Mutating a nanobody against a Fictibacillus DUF1722 protein

Target, a DUF1722 domain-containing protein from Fictibacillus (possibly a single domain of it): MKKQAQQLWTIQKYNVMAKGYAHYKEVQGLLREASAEEDFAAVIEKIQYFEQLKYEKKAVINTLEHIWGYFKKQAEVEEKEAFFAALEEYRKNGDDFSSKPPAAPVSALHKLLEKYPSSYLEKSAFLKENLADDKLLCQP

Starting nanobody, numbered sequentially along the chain: EVQLVESGGGLVQAGGSLRLSCAASGSISGIGVMGWYRQAPGKQRVVVASITSFGYAFYSNSVKGRFTISRDNAKNTVYLQMNSLKPEDTAVYYCWLLEISKKSYWGQGTQVTVSS

Here is the predicted structure of the unmutated complex.
Amino acid sequence: MKKQAQQLWTIQKYNVMAKGYAHYKEVQGLLREASAEEDFAAVIEKIQYFEQLKYEKKAVINTLEHIWGYFKKQAEVEEKEAFFAALEEYRKNGDDFSSKPPAAPVSALHKLLEKYPSSYLEKSAFLKENLADDKLLCQP
Amino acid sequence: EVQLVESGGGLVQAGGSLRLSCAASGSISGIGVMGWYRQAPGKQRVVVASITSFGYAFYSNSVKGRFTISRDNAKNTVYLQMNSLKPEDTAVYYCWLLEISKKSYWGQGTQVTVSS
Repeated sequence: MKKQAQQLWTIQKYNVMAKGYAHYKEVQGLLREASAEEDFAAVIEKIQYFEQLKYEKKAVINTLEHIWGYFKKQAEVEEKEAFFAALEEYRKNGDDFSSKPPAAPVSALHKLLEKYPSSYLEKSAFLKENLADDKLLCQP
Repeated sequence: EVQLVESGGGLVQAGGSLRLSCAASGSISGIGVMGWYRQAPGKQRVVVASITSFGYAFYSNSVKGRFTISRDNAKNTVYLQMNSLKPEDTAVYYCWLLEISKKSYWGQGTQVTVSS
């Protein structure tokens, strides 16, 4: 179960972080200490439990800023301004809890990922879900 | 306290099938992993299969494709359908429940004997 737990964590890490930073830290700690099959079963159960939670605005903002950090040295001034404008609109007007992440700041991160590719970030369901939807719309 | 009661063990011919059941009773709160371990004479207790409360199933390589784990969350019951049984499957089968960040619980065990 170790491979399955690690693969699921790579996919779901930013979704879990966006639902609560404490949840992210809990799974990270469980994975660090895991050694037996039951330990990895517990990790998978915990990730799946946190996947069912709503996104929390403060945690989403923290997650968006964390992902932005991958681009901050490469991004142009206009790209930085666009991202933080979308982030501030979400901070001001976004719901405290939501079933989906905010479209505008996530879309801004998608554009950055297209221009500045990262194989790690491309695996993330938090970003990939919106990217997959865009690709479906563009396919014949 | 949680109690686990296994049923469905017994003697069966090689190539036969058995279905194990395990009901959890007592003060069960929250989500837990349920599963089955087995212990052959003179050997260590090893995992057979486990299932998360969301239906994610894991199987040991020795039983994959022959055994199917399932659970009924409303009844707090886990099942093990064992097909194409081999003499090597002869063991005491233990029900297991793991609470998230809490204690493991074990059943008393049920004997499965597969004759050639």

All structures here are computer models, and every effect on binding is predicted from them rather than measured.

What happens when the nanobody's CDR2 loop receives F to Y at position 54?

Result: The design is predicted to bind worse than the starting nanobody, which remains the current lead. The original F54 lies against the helical target residues E45, Q48, Y49 and Q52. Tyrosine adds only a hydroxyl, yet the model cannot place this variant reliably, so its contacts offer no explanation.

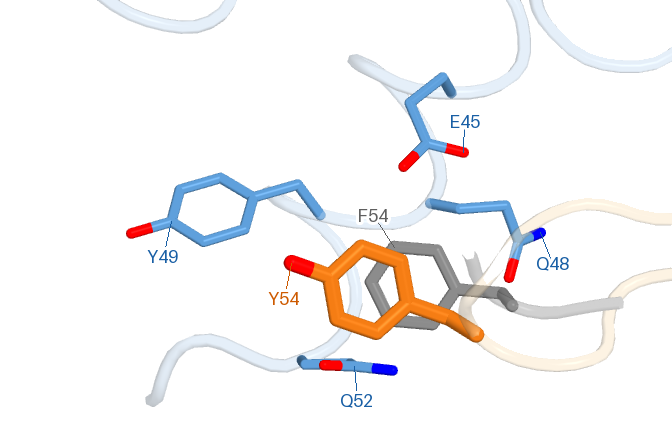
F to Y at position 54 beside target E45, Q48, Y49 and Q52, with the old side chain gray, the new one orange and target residues blue. Each close-up shows one of several predicted models, with close polar atoms joined by dashes; the description keeps to bonds found in a majority of the models.

What does F to L at position 58, also in CDR2, do?

Result: Predicted binding is essentially unchanged, and the mutation is not kept. F58 touches only target M1, whereas the smaller, more flexible leucine also reaches Q4, A41 and I44. The nanobody's framework V47 picks up target M1 too, but the broader contact brings no clear benefit.

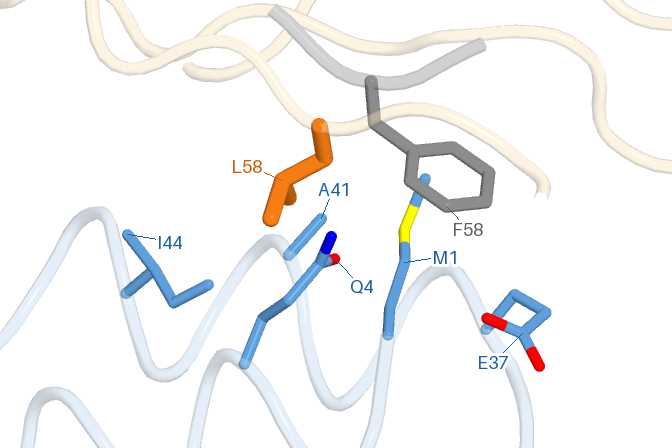
F to L at position 58, with target M1, Q4, A41 and I44.

What if F to Y at position 54 and F to L at position 58 join two CDR3 mutations, L to K at position 98 and I to L at position 100?

Result: The modelled interaction gets stronger, and this design becomes the current lead. Y54 keeps the phenylalanine's partners, and L58 again spreads over target M1, Q4, A41 and I44. L100 meets target E45, where isoleucine had no lasting contact. K98 gives up leucine's contact with target E38 and only grazes A42. Neither CDR2 mutation helps alone, so the gain may come from CDR3 or from the combination.

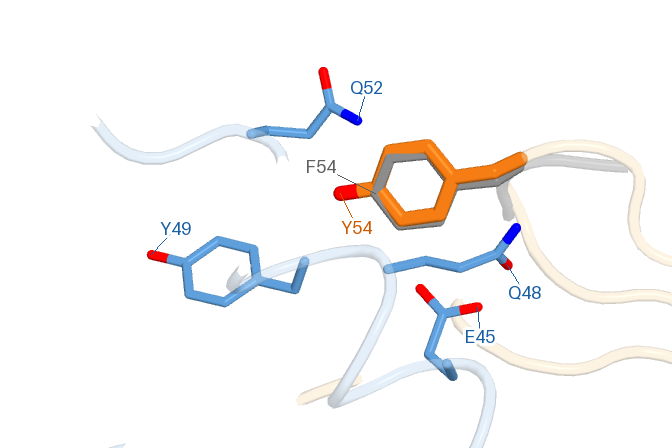
F to Y at position 54, with target E45, Q48, Y49 and Q52.

How does the nanobody respond to Y to P at position 54?

Result: It is a far poorer predicted binder than the current lead, with no dependable placement on the target. Proline removes the aromatic ring that covers target E45, Q48, Y49 and Q52, and it restricts the loop's backbone. Either effect could explain the loss.

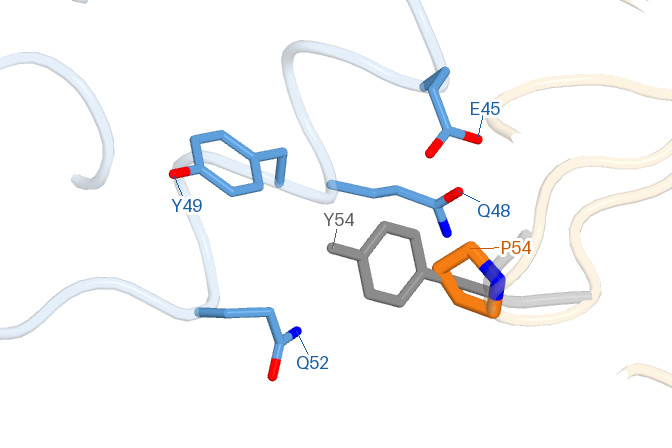
Y to P at position 54, overlaid on the earlier pose near target E45, Q48, Y49 and Q52.

What comes of Y to F at position 54, L to F at position 58 and K to R at position 102?

Result: Predicted binding gets much worse, and the model finds no convincing complex. Two mutations restore the starting CDR2 rings, while the third replaces a CDR3 lysine that only brushes target L30. Both phenylalanines fit in the starting design, so the old contacts do not explain a drop this large.

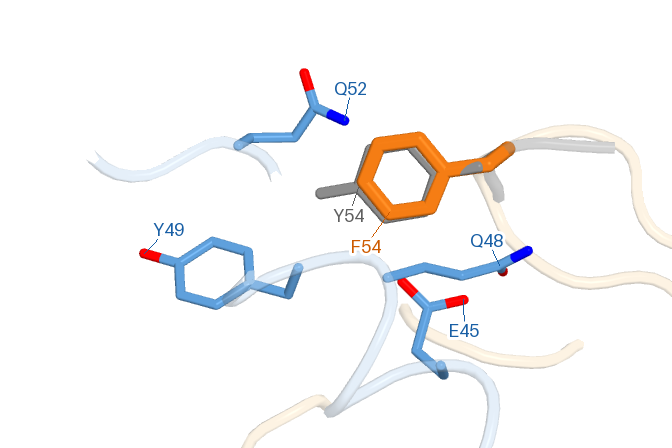
Y to F at position 54, with target E45, Q48, Y49 and Q52.

What about T to M at position 52 and S to T at position 53, both in CDR2, with L to I at position 100?

Result: The set is predicted to impair binding severely, leaving the binding geometry uncertain. In the current lead, T52 hydrogen-bonds to target Q48, and S53 bonds to target E45 through both backbone and side chain. Methionine lacks the hydroxyl, and threonine's extra methyl may crowd the neighbouring bonds. Isoleucine could also disturb L100's contact with target E45.

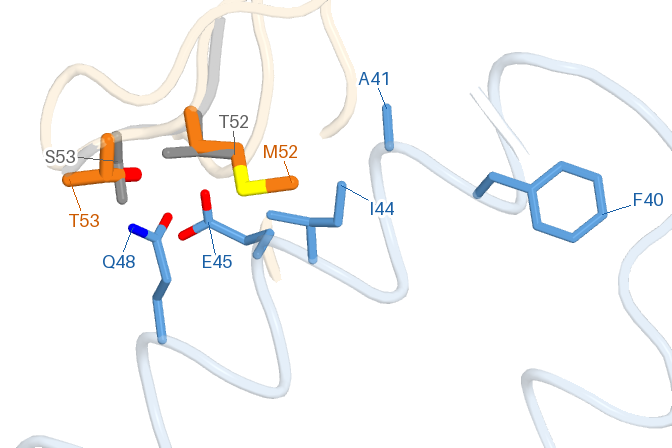
T to M at position 52 and S to T at position 53, overlaid on the earlier pose near target I44, E45 and Q48.

What is the effect of S to L at position 104, in CDR3?

Result: The design is predicted to bind better and takes over as the current lead. Serine makes no consistent target contact, but leucine rests against target E38, whose side chain has a nonpolar stretch beneath its charged tip. The nanobody's K98 now also touches target E38 and forms a salt bridge with D39. This single mutation may therefore act both directly and by settling the lysine near the acidic patch.

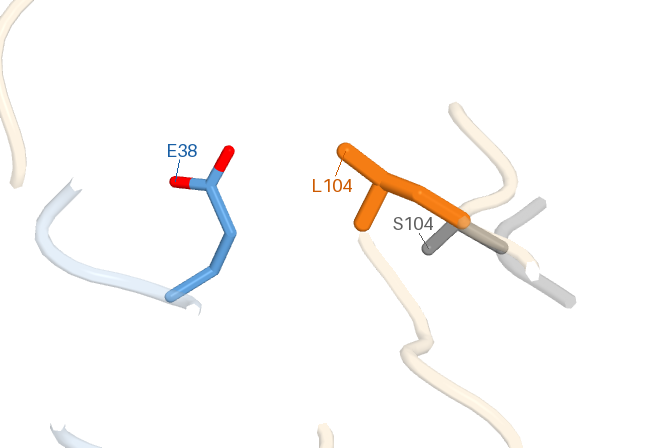
S to L at position 104, with target E38.

How do G to P at position 32, L to F at position 58 and K to R at position 98 fare together?

Result: The modelled interaction gets much weaker, and no reliable arrangement emerges. G32, in CDR1, only skims target E45, but proline could distort its loop. Phenylalanine adds bulk where L58 meets target M1, Q4 and I44. Arginine keeps K98's charge but changes the shape of the group that pairs with target D39. These effects cannot be separated.

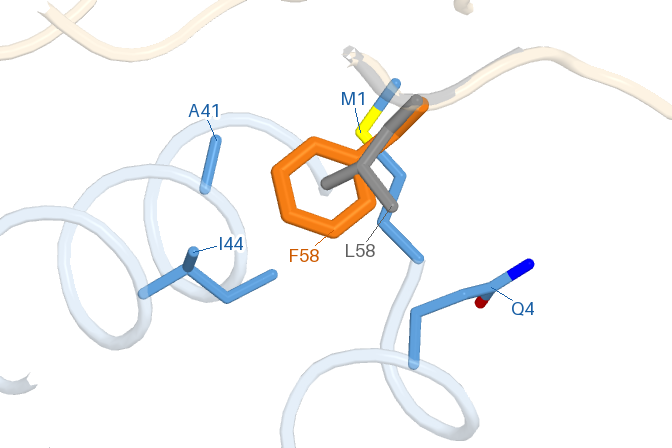
L to F at position 58, overlaid on the earlier pose near target M1, Q4, A41 and I44.

What follows from Y to R at position 54, Y to R at position 56 and L to F at position 58?

Result: This design is predicted to bind far worse, and its position on the target is unresolved. Y54 covers target E45 through Y49 and Q52 along one helical face, while Y56 lies against target I44 and Q48. Flexible, charged arginines probably replace these flat rings poorly, even with an acidic residue nearby, although F58 may contribute too.

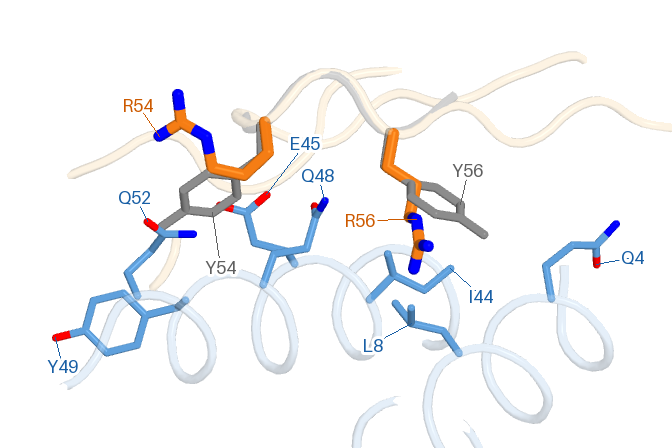
Y to R at positions 54 and 56, overlaid on the earlier pose near target I44, E45, Q48, Y49 and Q52.

Does K to I at position 102 make a difference?

Result: The modelled interaction stays about as strong, so the current lead keeps its lysine. K102 makes only glancing contact with target L30, and isoleucine holds no lasting contact at all. This position seems to contribute little.

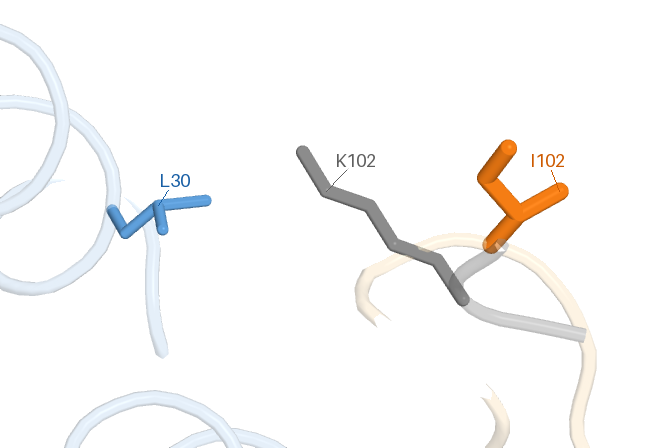
K to I at position 102, with target L30.

What happens with I to N at position 31 in CDR1, Y to W at position 56 in CDR2 and E to T at position 99 in CDR3?

Result: The combination is predicted to improve binding and becomes the current lead. The larger W56 ring keeps target I44 and Q48 and extends to hydrophobic L8. N31, like isoleucine, just grazes target E45, and neither residue at position 99 has a steady partner. Elsewhere, framework Y37 gains contact with target E38, L100 gains packing and a backbone hydrogen bond with target K46, and L58 loses target I44. Tryptophan is a plausible contributor, but so is removing a negative charge near an acidic surface.

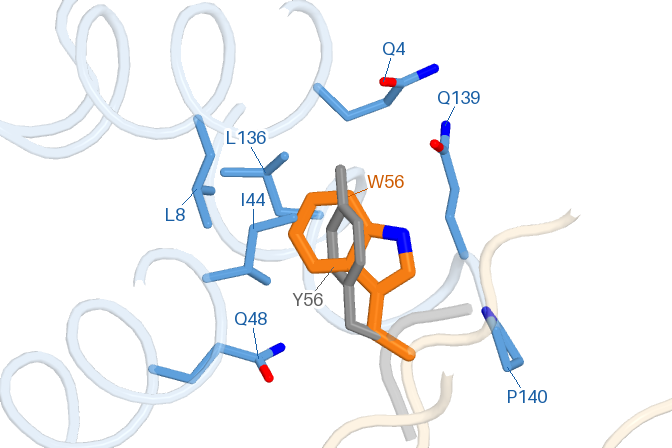
Y to W at position 56, with target residues including Q4, L8, I44 and Q48.

What do V to E at position 33, Y to F at position 54, L to I at position 100 and L to I at position 104 do?

Result: They make a much poorer predicted binder that the model cannot dock with confidence. V33, in CDR1, sits against target A41 and A42, so glutamate would put a charge on a nonpolar patch close to acidic E38 and E45. The isoleucines also reshape the side chains that meet target K46 and Y49 (position 100) and E38 (position 104). The charge is a reasonable suspect but is not tested alone.

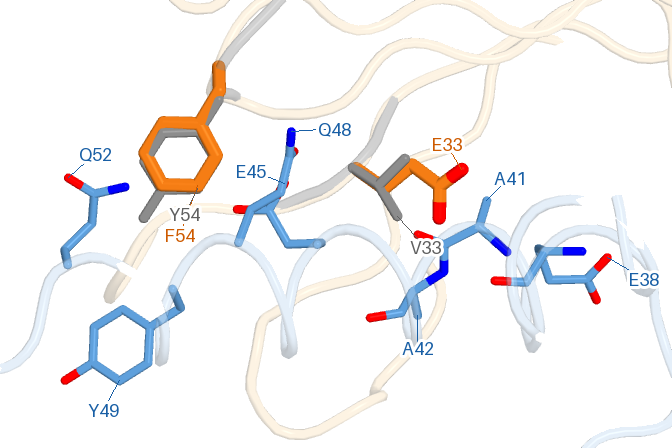
Y to F at position 54 and V to E at position 33, overlaid on the earlier pose near target A41, A42, E45 and Y49.

What if the nanobody takes N to I at position 31, Y to F at position 54 and W to Y at position 56?

Result: The modelled interaction gets weaker. F54 keeps tyrosine's partners, but Y56 no longer reaches target L8, and I31 loses the faint touch on target E45. The nanobody's V33 and K98 lose target A42, and its Y37 loses E38, while L58 and L100 regain target I44 and E45, respectively. T99 is still present, which suggests that at least one of the three replaced residues matters.

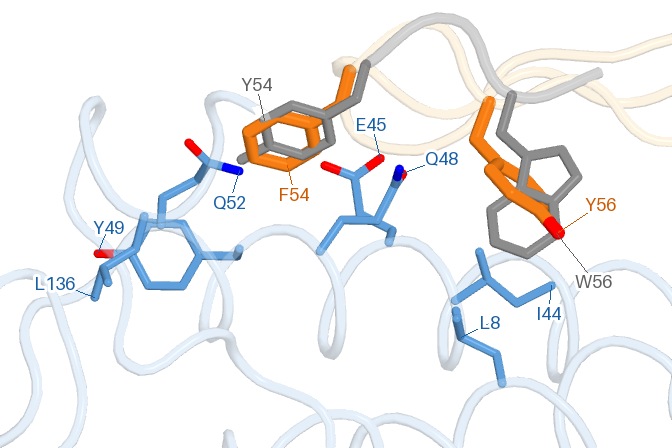
Y to F at position 54 and W to Y at position 56, with target L8, I44, Q48 and Y49.

What is the outcome of S to R at position 50, T to A at position 52, W to Q at position 56 and L to N at position 100?

Result: Binding is predicted to be far worse, with no trustworthy model of the complex. Arginine may crowd the spot where small S50, in CDR2, touches target M1. Alanine cannot make T52's hydrogen bond to target Q48. Glutamine and asparagine put polar groups where W56 meets target L8 and I44 and where L100 meets target K46 and Y49. Any of these could contribute.

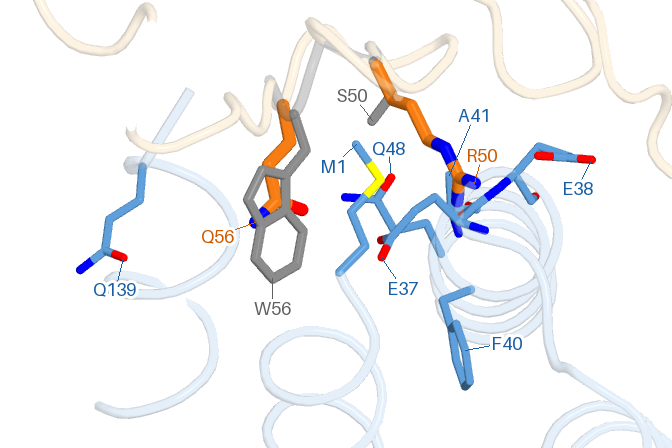
W to Q at position 56 and S to R at position 50, overlaid on the earlier pose near target M1, E37, A41 and Q48.

How does the design fare with N to A at position 31, G to A at position 32, T to F at position 52 and S to Y at position 53?

Result: The modelled interaction weakens sharply, and the placement becomes unreliable. The two CDR1 residues have only marginal contact with target E45. T52 and S53, however, are small hydrogen-bonding partners of target Q48 and E45, and aromatic rings probably cannot fit so close to the helix while preserving those bonds.

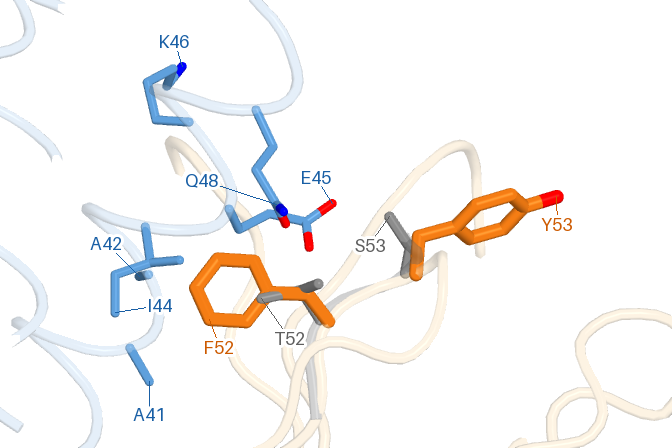
T to F at position 52 and S to Y at position 53, overlaid on the earlier pose near target I44, E45 and Q48.

What does L to V at position 58 do?

Result: The design is predicted to bind about as well as the current lead, which keeps its leucine. The shorter valine still reaches target M1 and Q4. The nanobody's Y37 loses its packing with target E38, and L100 loses its backbone bond to target K46, suggesting that neither contact is decisive.

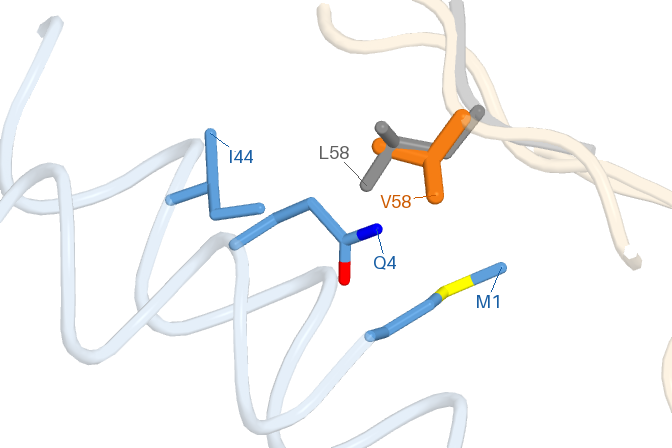
L to V at position 58, with target M1, Q4 and I44.

What comes of G to N at position 32, Y to F at position 54 and L to Y at position 104?

Result: These mutations are predicted to impair binding greatly, and the model settles on no clear complex. Asparagine adds a side chain where G32 passes target E45, and tyrosine may be too bulky for L104's place against target E38. F54 can make the same contacts as tyrosine in other designs, but the cause remains uncertain.

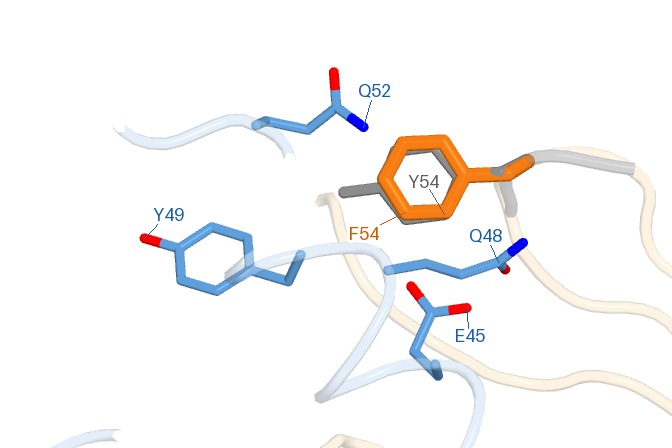
Y to F at position 54, overlaid on the earlier pose near target E45, Q48, Y49 and Q52.

The best design overall is the current lead, carrying N31, Y54, W56, L58, K98, T99, L100 and L104. It is predicted to bind far better than the starting nanobody, and its interface is modelled with confidence.

Final nanobody: EVQLVESGGGLVQAGGSLRLSCAASGSISGNGVMGWYRQAPGKQRVVVASITSYGWALYSNSVKGRFTISRDNAKNTVYLQMNSLKPEDTAVYYCWLKTLSKKLYWGQGTQVTVSS

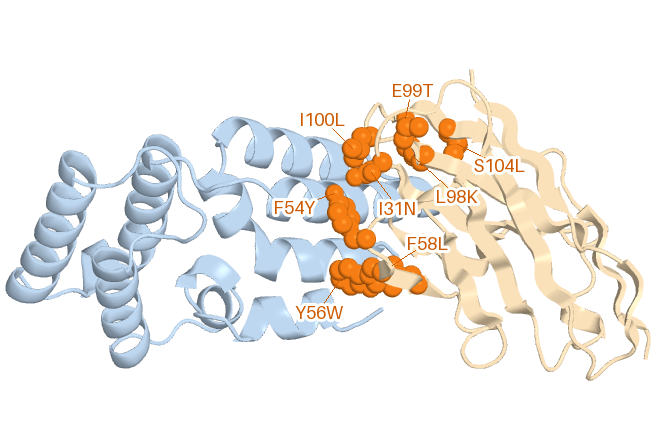
The whole final complex, with the target pale blue, the nanobody pale orange and the side chains that differ from the start as orange spheres.

The predictions favor a binder that covers the target's helical surface from E37 to Q52. In CDR2, they favor small hydroxyl residues at positions 52 and 53 to bond with target Q48 and E45, an aromatic ring at 54 against target Y49 and Q52, and tryptophan at 56 reaching target L8 and I44. Leucine or valine serves at 58, beside target M1 and Q4, and V33 supplies a nonpolar partner for target A41 and A42.

In CDR3, they favor lysine at 98 near target D39, leucine at 100 against target K46 and Y49, and leucine at 104 against target E38, the only gain traced to a single mutation. They disfavor proline at 54 and, less certainly because the mutations come in groups, bulky residues at 50, 52 and 53, replacing G32, a negative charge at 33, and flexible polar side chains in place of the rings at 54 and 56.